# Nanobody designs against the UPF0102 protein HUU47_08950

The target is HUU47_08950, a UPF0102 protein from Bacteroidota, possibly represented here by a single domain.

Target sequence: MTEKSITGKKGEEAAVEYLIKKGYQIISTNKRFGKAEIDIIAKKDTEIVFVEVKTRTSDFFGFPEEFVTDKKIEMMSKAAEQFIEQNSSFTEIRFDIISVIFKNDKYQITHIEDAFTP

Starting nanobody: QVQLQQSGGGLVQAGGSLRLSCAASGRPLSIAVVGWFRQAPGKEREFVGGIILLLNKTTYADSVRGRFTISRDDAKATVYLQMNSLKPEDTAVYYCATSTRASGIESPGSYDIWGQGTQVTVSS

Predicted starting complex, target first:
């Protein structure tokens, strides 16, 4: 495993822990729909939340390589459509971003709700 | 908590340019959106443009599209509004604002923290 791959895995685990602590039910992690992968699918109340986890390297607005691209948004949107087709009882969906920074062996979490729409 | 410091502005002749700055401090990573609004005397605050930071996507009001450009300096946690081809109708107090949510970016009510405002006056 590369250092980047290990850091990404720890960031996703921190995001899951955060969501559980905030009252979300985790439905799935790292779920694949063809070429697309959703980092976390969670539920709170009547909403299904599709979460992209971004591990960040600084406190600034972020570096370009840390952005969620239009291609990623399109892939996540298609994956969400497939999920809803397979789980037709859900009617409300949301796309969130969780930003994770590792500092001094600790996680700093920022949760951006409704980060984008398909 | 996020705080916003605005700078730039002033008096310029029609056809001129100005650049406004909006510098964030405190917890800039909590910011999902930076929006620009303006308010002329006796009018309601209106949307000018905004940027969704992690998507790097900008949106502009029709009245300024093609003339105004939003840019950023991520190391300084600063967003800029470059205003070109200014018209007397652009005269207003300009505000930057931030939200932790990316929805409702054109609505002033969607924003939590506001800058102090900067006067822009465009003379004919």
């Amino acid at each position: 495993m590369t250092e980047k791959s290990i850091t990404g895995k720890k960031g996703e685990e921190a995001a899951v822990e955060y969501l559980i602590k905030k009252g979300y039910q985790i439905i799935s992690t790292n779920k694949r729909f063809g070429k697309a992968e959703i980092d976390i699918i969670a539920k709170k109340d009547t909403e299904i939340v599709f979460v992209e986890v971004k591990t960040r390297t600084s406190d600034f607005f972020g570096f370009p390589e840390e952005f969620v691209t239009d291609k990623k948004i399109e892939m996540m949107s298609k994956a969400a459509e497939q999920f809803i087709e397979q789980n037709s009882s859900f009617t409300e969906i949301r796309f969130d971003i969780i930003s994770v920074i590792f500092k001094n062996d600790k996680y700093q979490i920022t949760h951006i709700e409704d980060a984008f729409t398909p | 908590q996020v705080q916003l410091q605005q700078s730039g502005g002033g008096l310029v002749q029609a056809g001129g340019s100005l650049r406004l700055s909006c510098a964030a401090s405190g917890r800039p990573l909590s910011i999902a959106v930076v929006g620009w609004f303006r308010q002329a005397p006796g009018k309601e605050r209106e949307f000018v443009g905004g940027i969704i930071l992690l998507l790097n996507k900008t949106t502009y009001a029709d009245s300024v599209r093609g003339r105004f450009t939003i840019s950023r300096d991520d190391a300084k946690a600063t967003v800029y509004l470059q205003m070109n081809s200014l018209k007397p109708e652009d005269t207003a107090v300009y505000y930057c604002a931030t939200s932790t949510r990316a929805s409702g970016i054109e609505s002033p009510g969607s924003y939590d923290i506001w800058g102090q405002g900067t006067q822009v006056t465009v003379s004919s």

The target site comprises strand residues (R56, I97, I101, Q108–E113), loop residues (D59–F63, F67, V68, D114, A115) and helical D70 and I73. Numbering is sequential along each chain, without an antibody scheme. All structures and binding outcomes below are computed; none is measured. Each mutant is compared with its parent, the best design so far.

## 1. P28→T, L54→Y

These replacements lie in the binder's CDR1 and CDR2, respectively. The starting design has no reliable pose, so its contacts are unknown. Against this parent, the mutant is predicted to bind tighter and is carried forward.

Binder Y54 rests against target I97, I112 and A115, hydrogen-bonds to the A115 backbone, and pairs backbone-to-backbone with V68. T28 makes no consistent contact. Tyrosine plausibly anchors the pose, although neither replacement is tested alone.

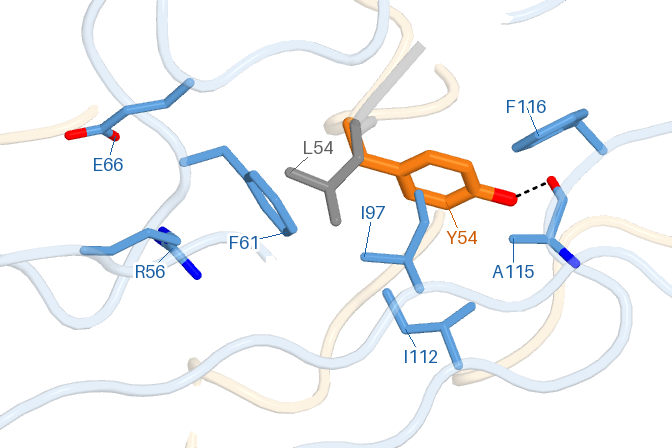
Binder L54→Y near target I97, I112 and A115, with the old side chain gray, the new one orange and target residues blue. Dashes in these pictures mark polar contacts in a single prediction; only those that persist from model to model count as bonds in the text.

## 2. T28→S, L29→K, S30→Y, L53→W

Binder T28 has no steady partner, L29 contacts target D59 and I101, S30 grazes T110, and L53 meets F61. With these replacements, the expected result is a large loss of binding.

No reliable pose emerges. Charge beside target I101 or added bulk against F61 could be responsible.

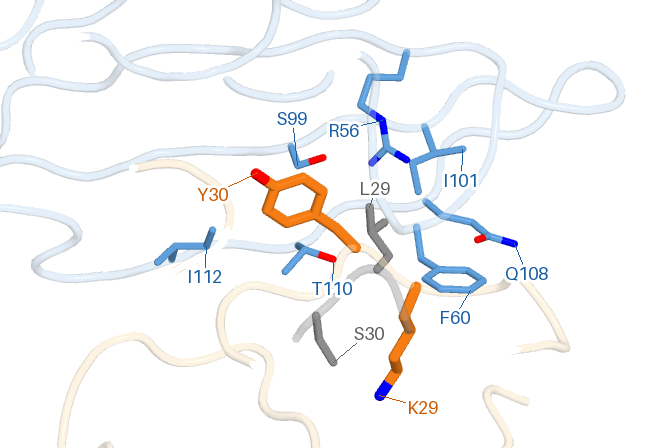
Binder L29→K and S30→Y near target I101, Q108 and T110.

## 3. T28→K, S30→K, Y54→E, L55→G

Binder T28 and S30 contribute little contact, whereas Y54 covers target I97, I112 and A115, and L55 lies against V68. The mutant is predicted to be a far poorer binder than the parent.

Its placement is uncertain. Glutamate probably suits the hydrophobic patch poorly, and glycine offers V68 no side chain.

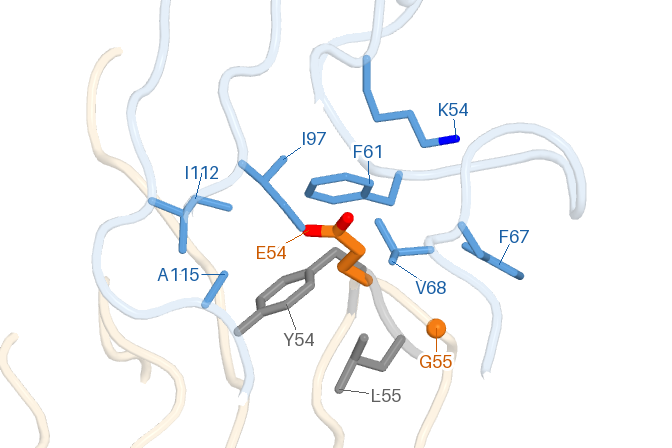
Binder Y54→E and L55→G, laid onto the parent's pose, near target V68, I97 and I112.

## 4. T28→E, L29→R, I31→R, L53→I

Binder T28 lacks a stable contact, L29 meets target D59 and I101, I31 brushes F61, and L53 rests on F61. With these swapped in, the modelled nanobody ends up a much weaker binder.

It has no dependable pose, perhaps because charged side chains now border a largely nonpolar surface.

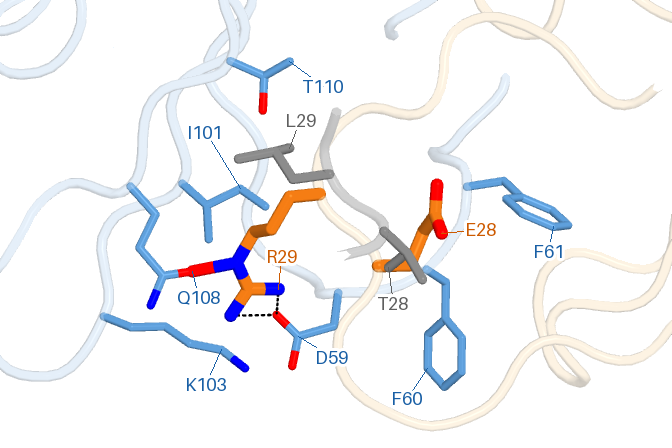
Binder L29→R and T28→E near target D59, F61 and I101.

## 5. Y54→R

Binder Y54 contacts target I97, I112 and A115 and hydrogen-bonds to the V68 and A115 backbones. The replacement sharply hurts predicted binding.

This change alone abolishes the defined pose. Arginine can donate hydrogen bonds, but its flexible, charged side chain presumably fits poorly between isoleucines.

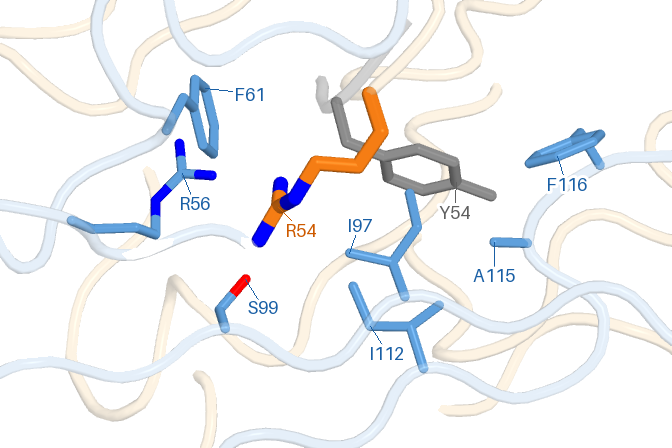
Binder Y54→R near target R56, I97, I112 and A115.

## 6. L53→S, Y54→I, N56→R, K57→H

In CDR2, binder L53 touches target F61, Y54 occupies the patch around I97, N56 meets F67, and K57 forms a salt bridge with D70. The prediction is a large loss in affinity.

The model finds no convincing placement. Reduced nonpolar packing and loss of the tyrosine and lysine could all contribute.

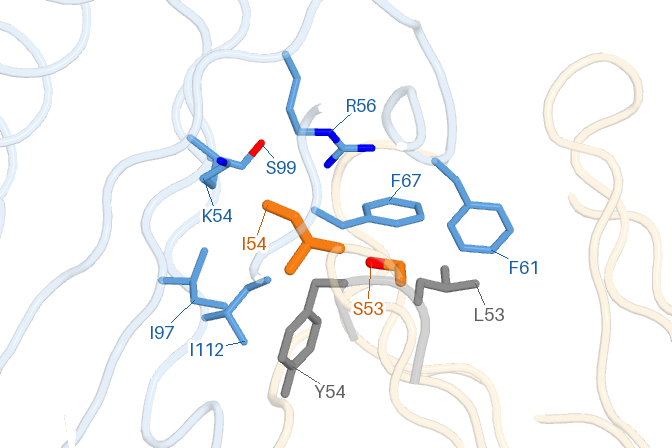
Binder Y54→I and L53→S near target F61, I97 and I112.

## 7. L29→A, S30→R, L53→E, K57→S

Binder L29 contacts target D59 and I101, S30 skims T110, L53 meets F61, and K57 pairs with D70. Relative to the parent, the mutant is predicted to bind far more weakly.

The pose is unresolved. Removing both leucines and the salt-bridging lysine probably leaves too little to hold it.

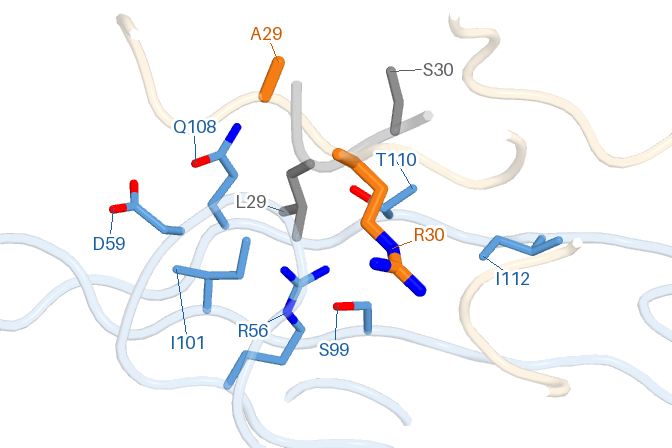
Binder L29→A and S30→R near target D59, I101 and T110.

## 8. Y54→F

This replacement removes only the hydroxyl of binder Y54, which sits against target I97 and I112 and hydrogen-bonds to the A115 backbone. Were the binder to adopt it, the computed result would be a severe loss of binding.

No reliable pose remains despite the retained ring, suggesting that the hydrogen bond to A115 is needed alongside packing.

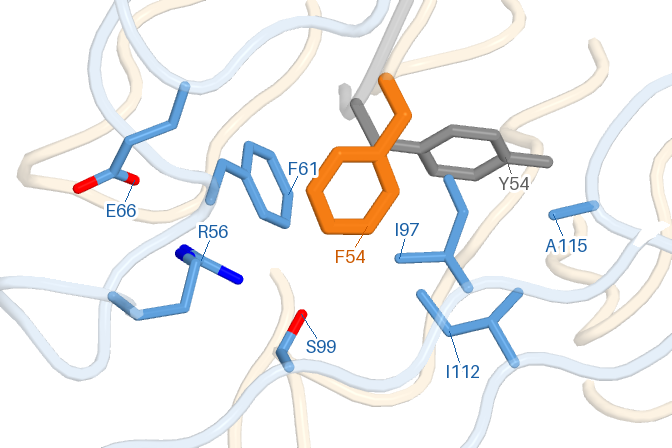
Binder Y54→F near target I97, I112 and A115.

## 9. L29→F, S30→D, T100→K, A102→G

Binder L29 contacts target D59 and I101, while S30 grazes T110. In CDR3, T100 and A102 lightly touch target I112 and A115, respectively. The mutant is predicted to be a better binder and becomes the parent.

Binder F29 additionally reaches target Q108, and D30 hydrogen-bonds to T110. K100 brushes target H111 and I112, and G102 skims I112–A115. Binder T28 and L53 gain contacts with F61 and F63, respectively. Broader packing and the new hydrogen bond may explain the gain, but no replacement is isolated.

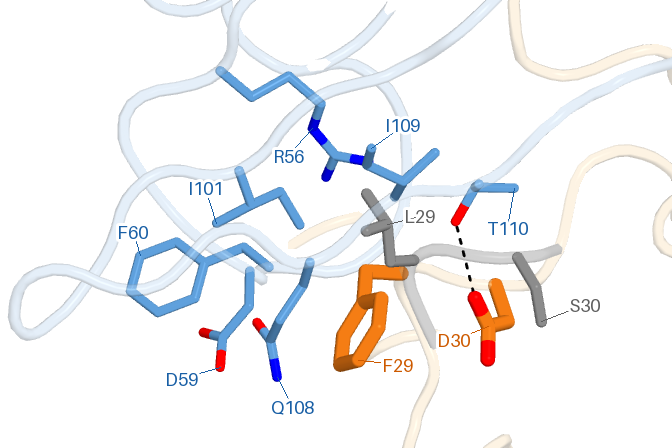
Binder L29→F and S30→D near target D59, I101, Q108 and T110.

## 10. I31→W

Binder I31, in CDR1, lies against target F61. With tryptophan there, the nanobody is expected to bind much more weakly.

It loses its defined pose, probably because the indole is too bulky for the space beside F61.

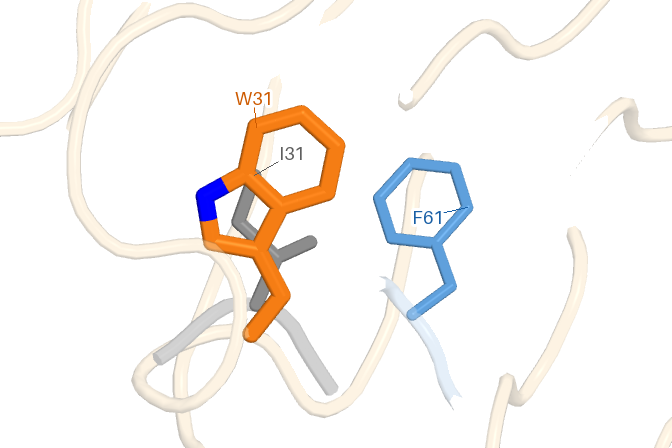
Binder I31→W beside target F61.

## 11. D112→I

Binder D112, in CDR3, makes no persistent target contact. The replacement helps predicted binding and is carried forward.

The new isoleucine also lacks a steady contact. However, binder R101 gains salt bridges with target E113 and D114, and G102 pairs backbone-to-backbone with E113. The effect appears indirect: removing the aspartate may free R101 or reshape the loop.

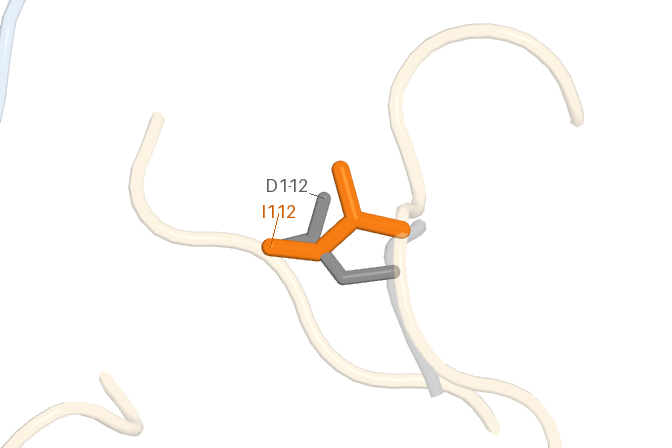
Binder D112→I, with no target residue close enough to draw.

## 12. F29→I, I31→P, K57→Y, K100→H

Binder F29 contacts target D59, I101 and Q108 and makes a backbone hydrogen bond to T110. I31 meets F61, K57 pairs with D70, and K100 rests on T110. The model indicates a steep loss in affinity.

No pose is well supported. Proline may distort CDR1, and tyrosine cannot maintain the salt bridge.

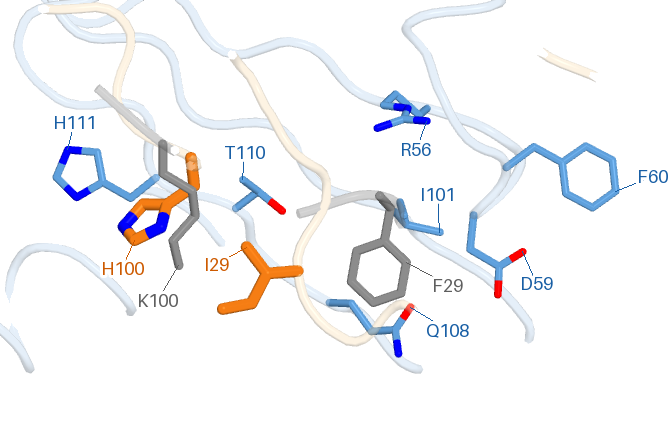
Binder F29→I and K100→H, laid onto the parent's pose, near target I101, Q108 and T110.

## 13. T28→S, D30→G, Y54→W, G102→R

Binder T28 contacts target F61, D30 hydrogen-bonds to T110, Y54 lies among F63, I97, I112 and A115, and G102 pairs with the E113 and D114 backbones. Against the parent, the mutant is predicted to bind far more weakly.

A pose persists, with W54 keeping the tyrosine's contacts. Binder R102 forms a salt bridge with target D114, hydrogen-bonds to the D114 and A115 backbones, and touches A115 and F116; V79 reaches F61. However, S28 and G30 make only glancing contacts, and the backbone pairing at binder position 102 disappears. Binder A32 loses target I112, L53 loses F63, and R101 loses E113. These losses may outweigh the gains, so tryptophan cannot be singled out.

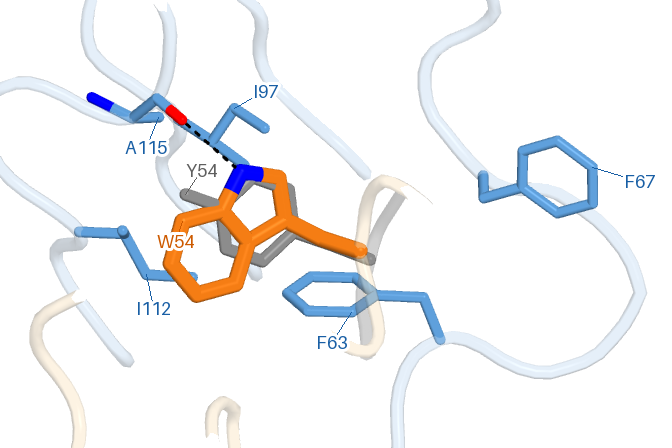
Binder Y54→W near target F63, I97, I112 and A115.

## 14. N56→L

Binder N56, in CDR2, lies against target F67. With leucine there, the predicted result is a large loss of binding.

L56 still touches F67. Binder F29 gains a backbone hydrogen bond to target R56, and framework D74 and V79 gain interactions with F61. Meanwhile, binder T28 loses F61, L53 loses F63, and the K57 salt bridge to D70 breaks. The local contact does not explain the outcome; asparagine may support the CDR2 conformation.

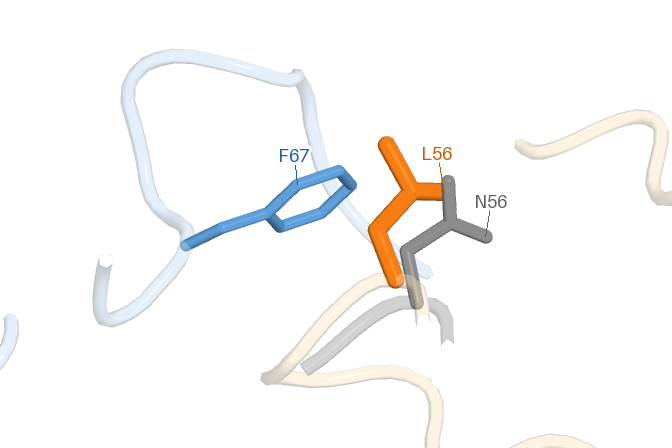
Binder N56→L beside target F67.

## 15. D30→S, Y54→I, L55→G, G102→A

Binder D30 hydrogen-bonds to target T110, Y54 covers the patch around I97, L55 meets V68, and G102 pairs with E113 and D114. The mutant is predicted to be a much poorer binder.

Its pose is undetermined, consistent with losing the tyrosine, although the other replacements may contribute.

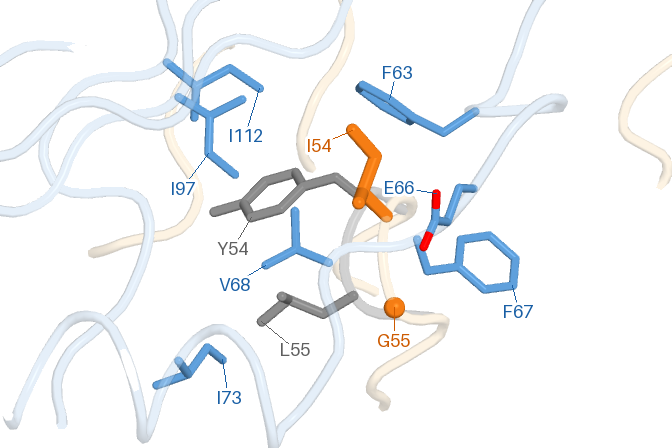
Binder Y54→I and L55→G, laid onto the parent's pose, near target V68, I97 and I112.

## Final design and target preferences

Mutant 11 is the best overall, carrying P28→T, L29→F, S30→D, L54→Y, T100→K, A102→G and D112→I. It has a confidently modelled interface and far better predicted binding than the start.

Final sequence: QVQLQQSGGGLVQAGGSLRLSCAASGRTFDIAVVGWFRQAPGKEREFVGGIILYLNKTTYADSVRGRFTISRDDAKATVYLQMNSLKPEDTAVYYCATSKRGSGIESPGSYIIWGQGTQVTVSS

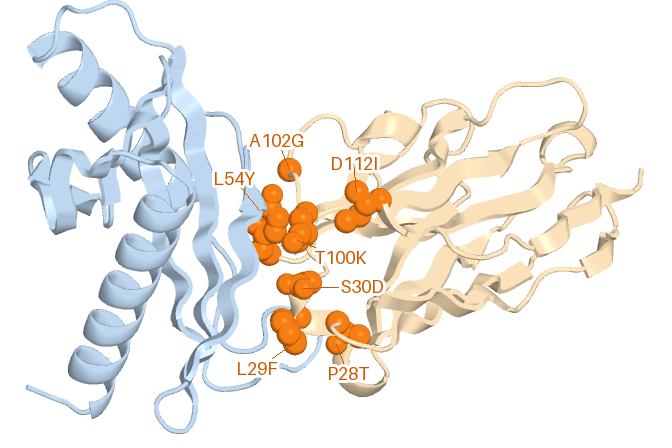
The final complex, with the target pale blue, the binder pale orange and side chains differing from the start as orange spheres.

The predictions favor tyrosine at binder position 54, combining packing against target F63, I97 and I112 with a hydrogen bond to the A115 backbone. Around it, they favor moderately sized hydrophobic residues (binder I31, L53 and L55) against target F61, F63 and V68, with N56 beside F67 and cationic K57 facing D70.

Along the target's Q108–D114 stretch, the favored design offers aromatic F29, a hydrogen-bond acceptor in D30, and the backbones of G102 and S103. Binder R101 meets the acidic E113 and D114, apparently helped by removing the charge at binder position 112. Most of these assignments rest on contacts or combined replacements.

Single replacements give the firmest warnings: the predictions disfavor phenylalanine or arginine at binder position 54, tryptophan at 31 and leucine at 56.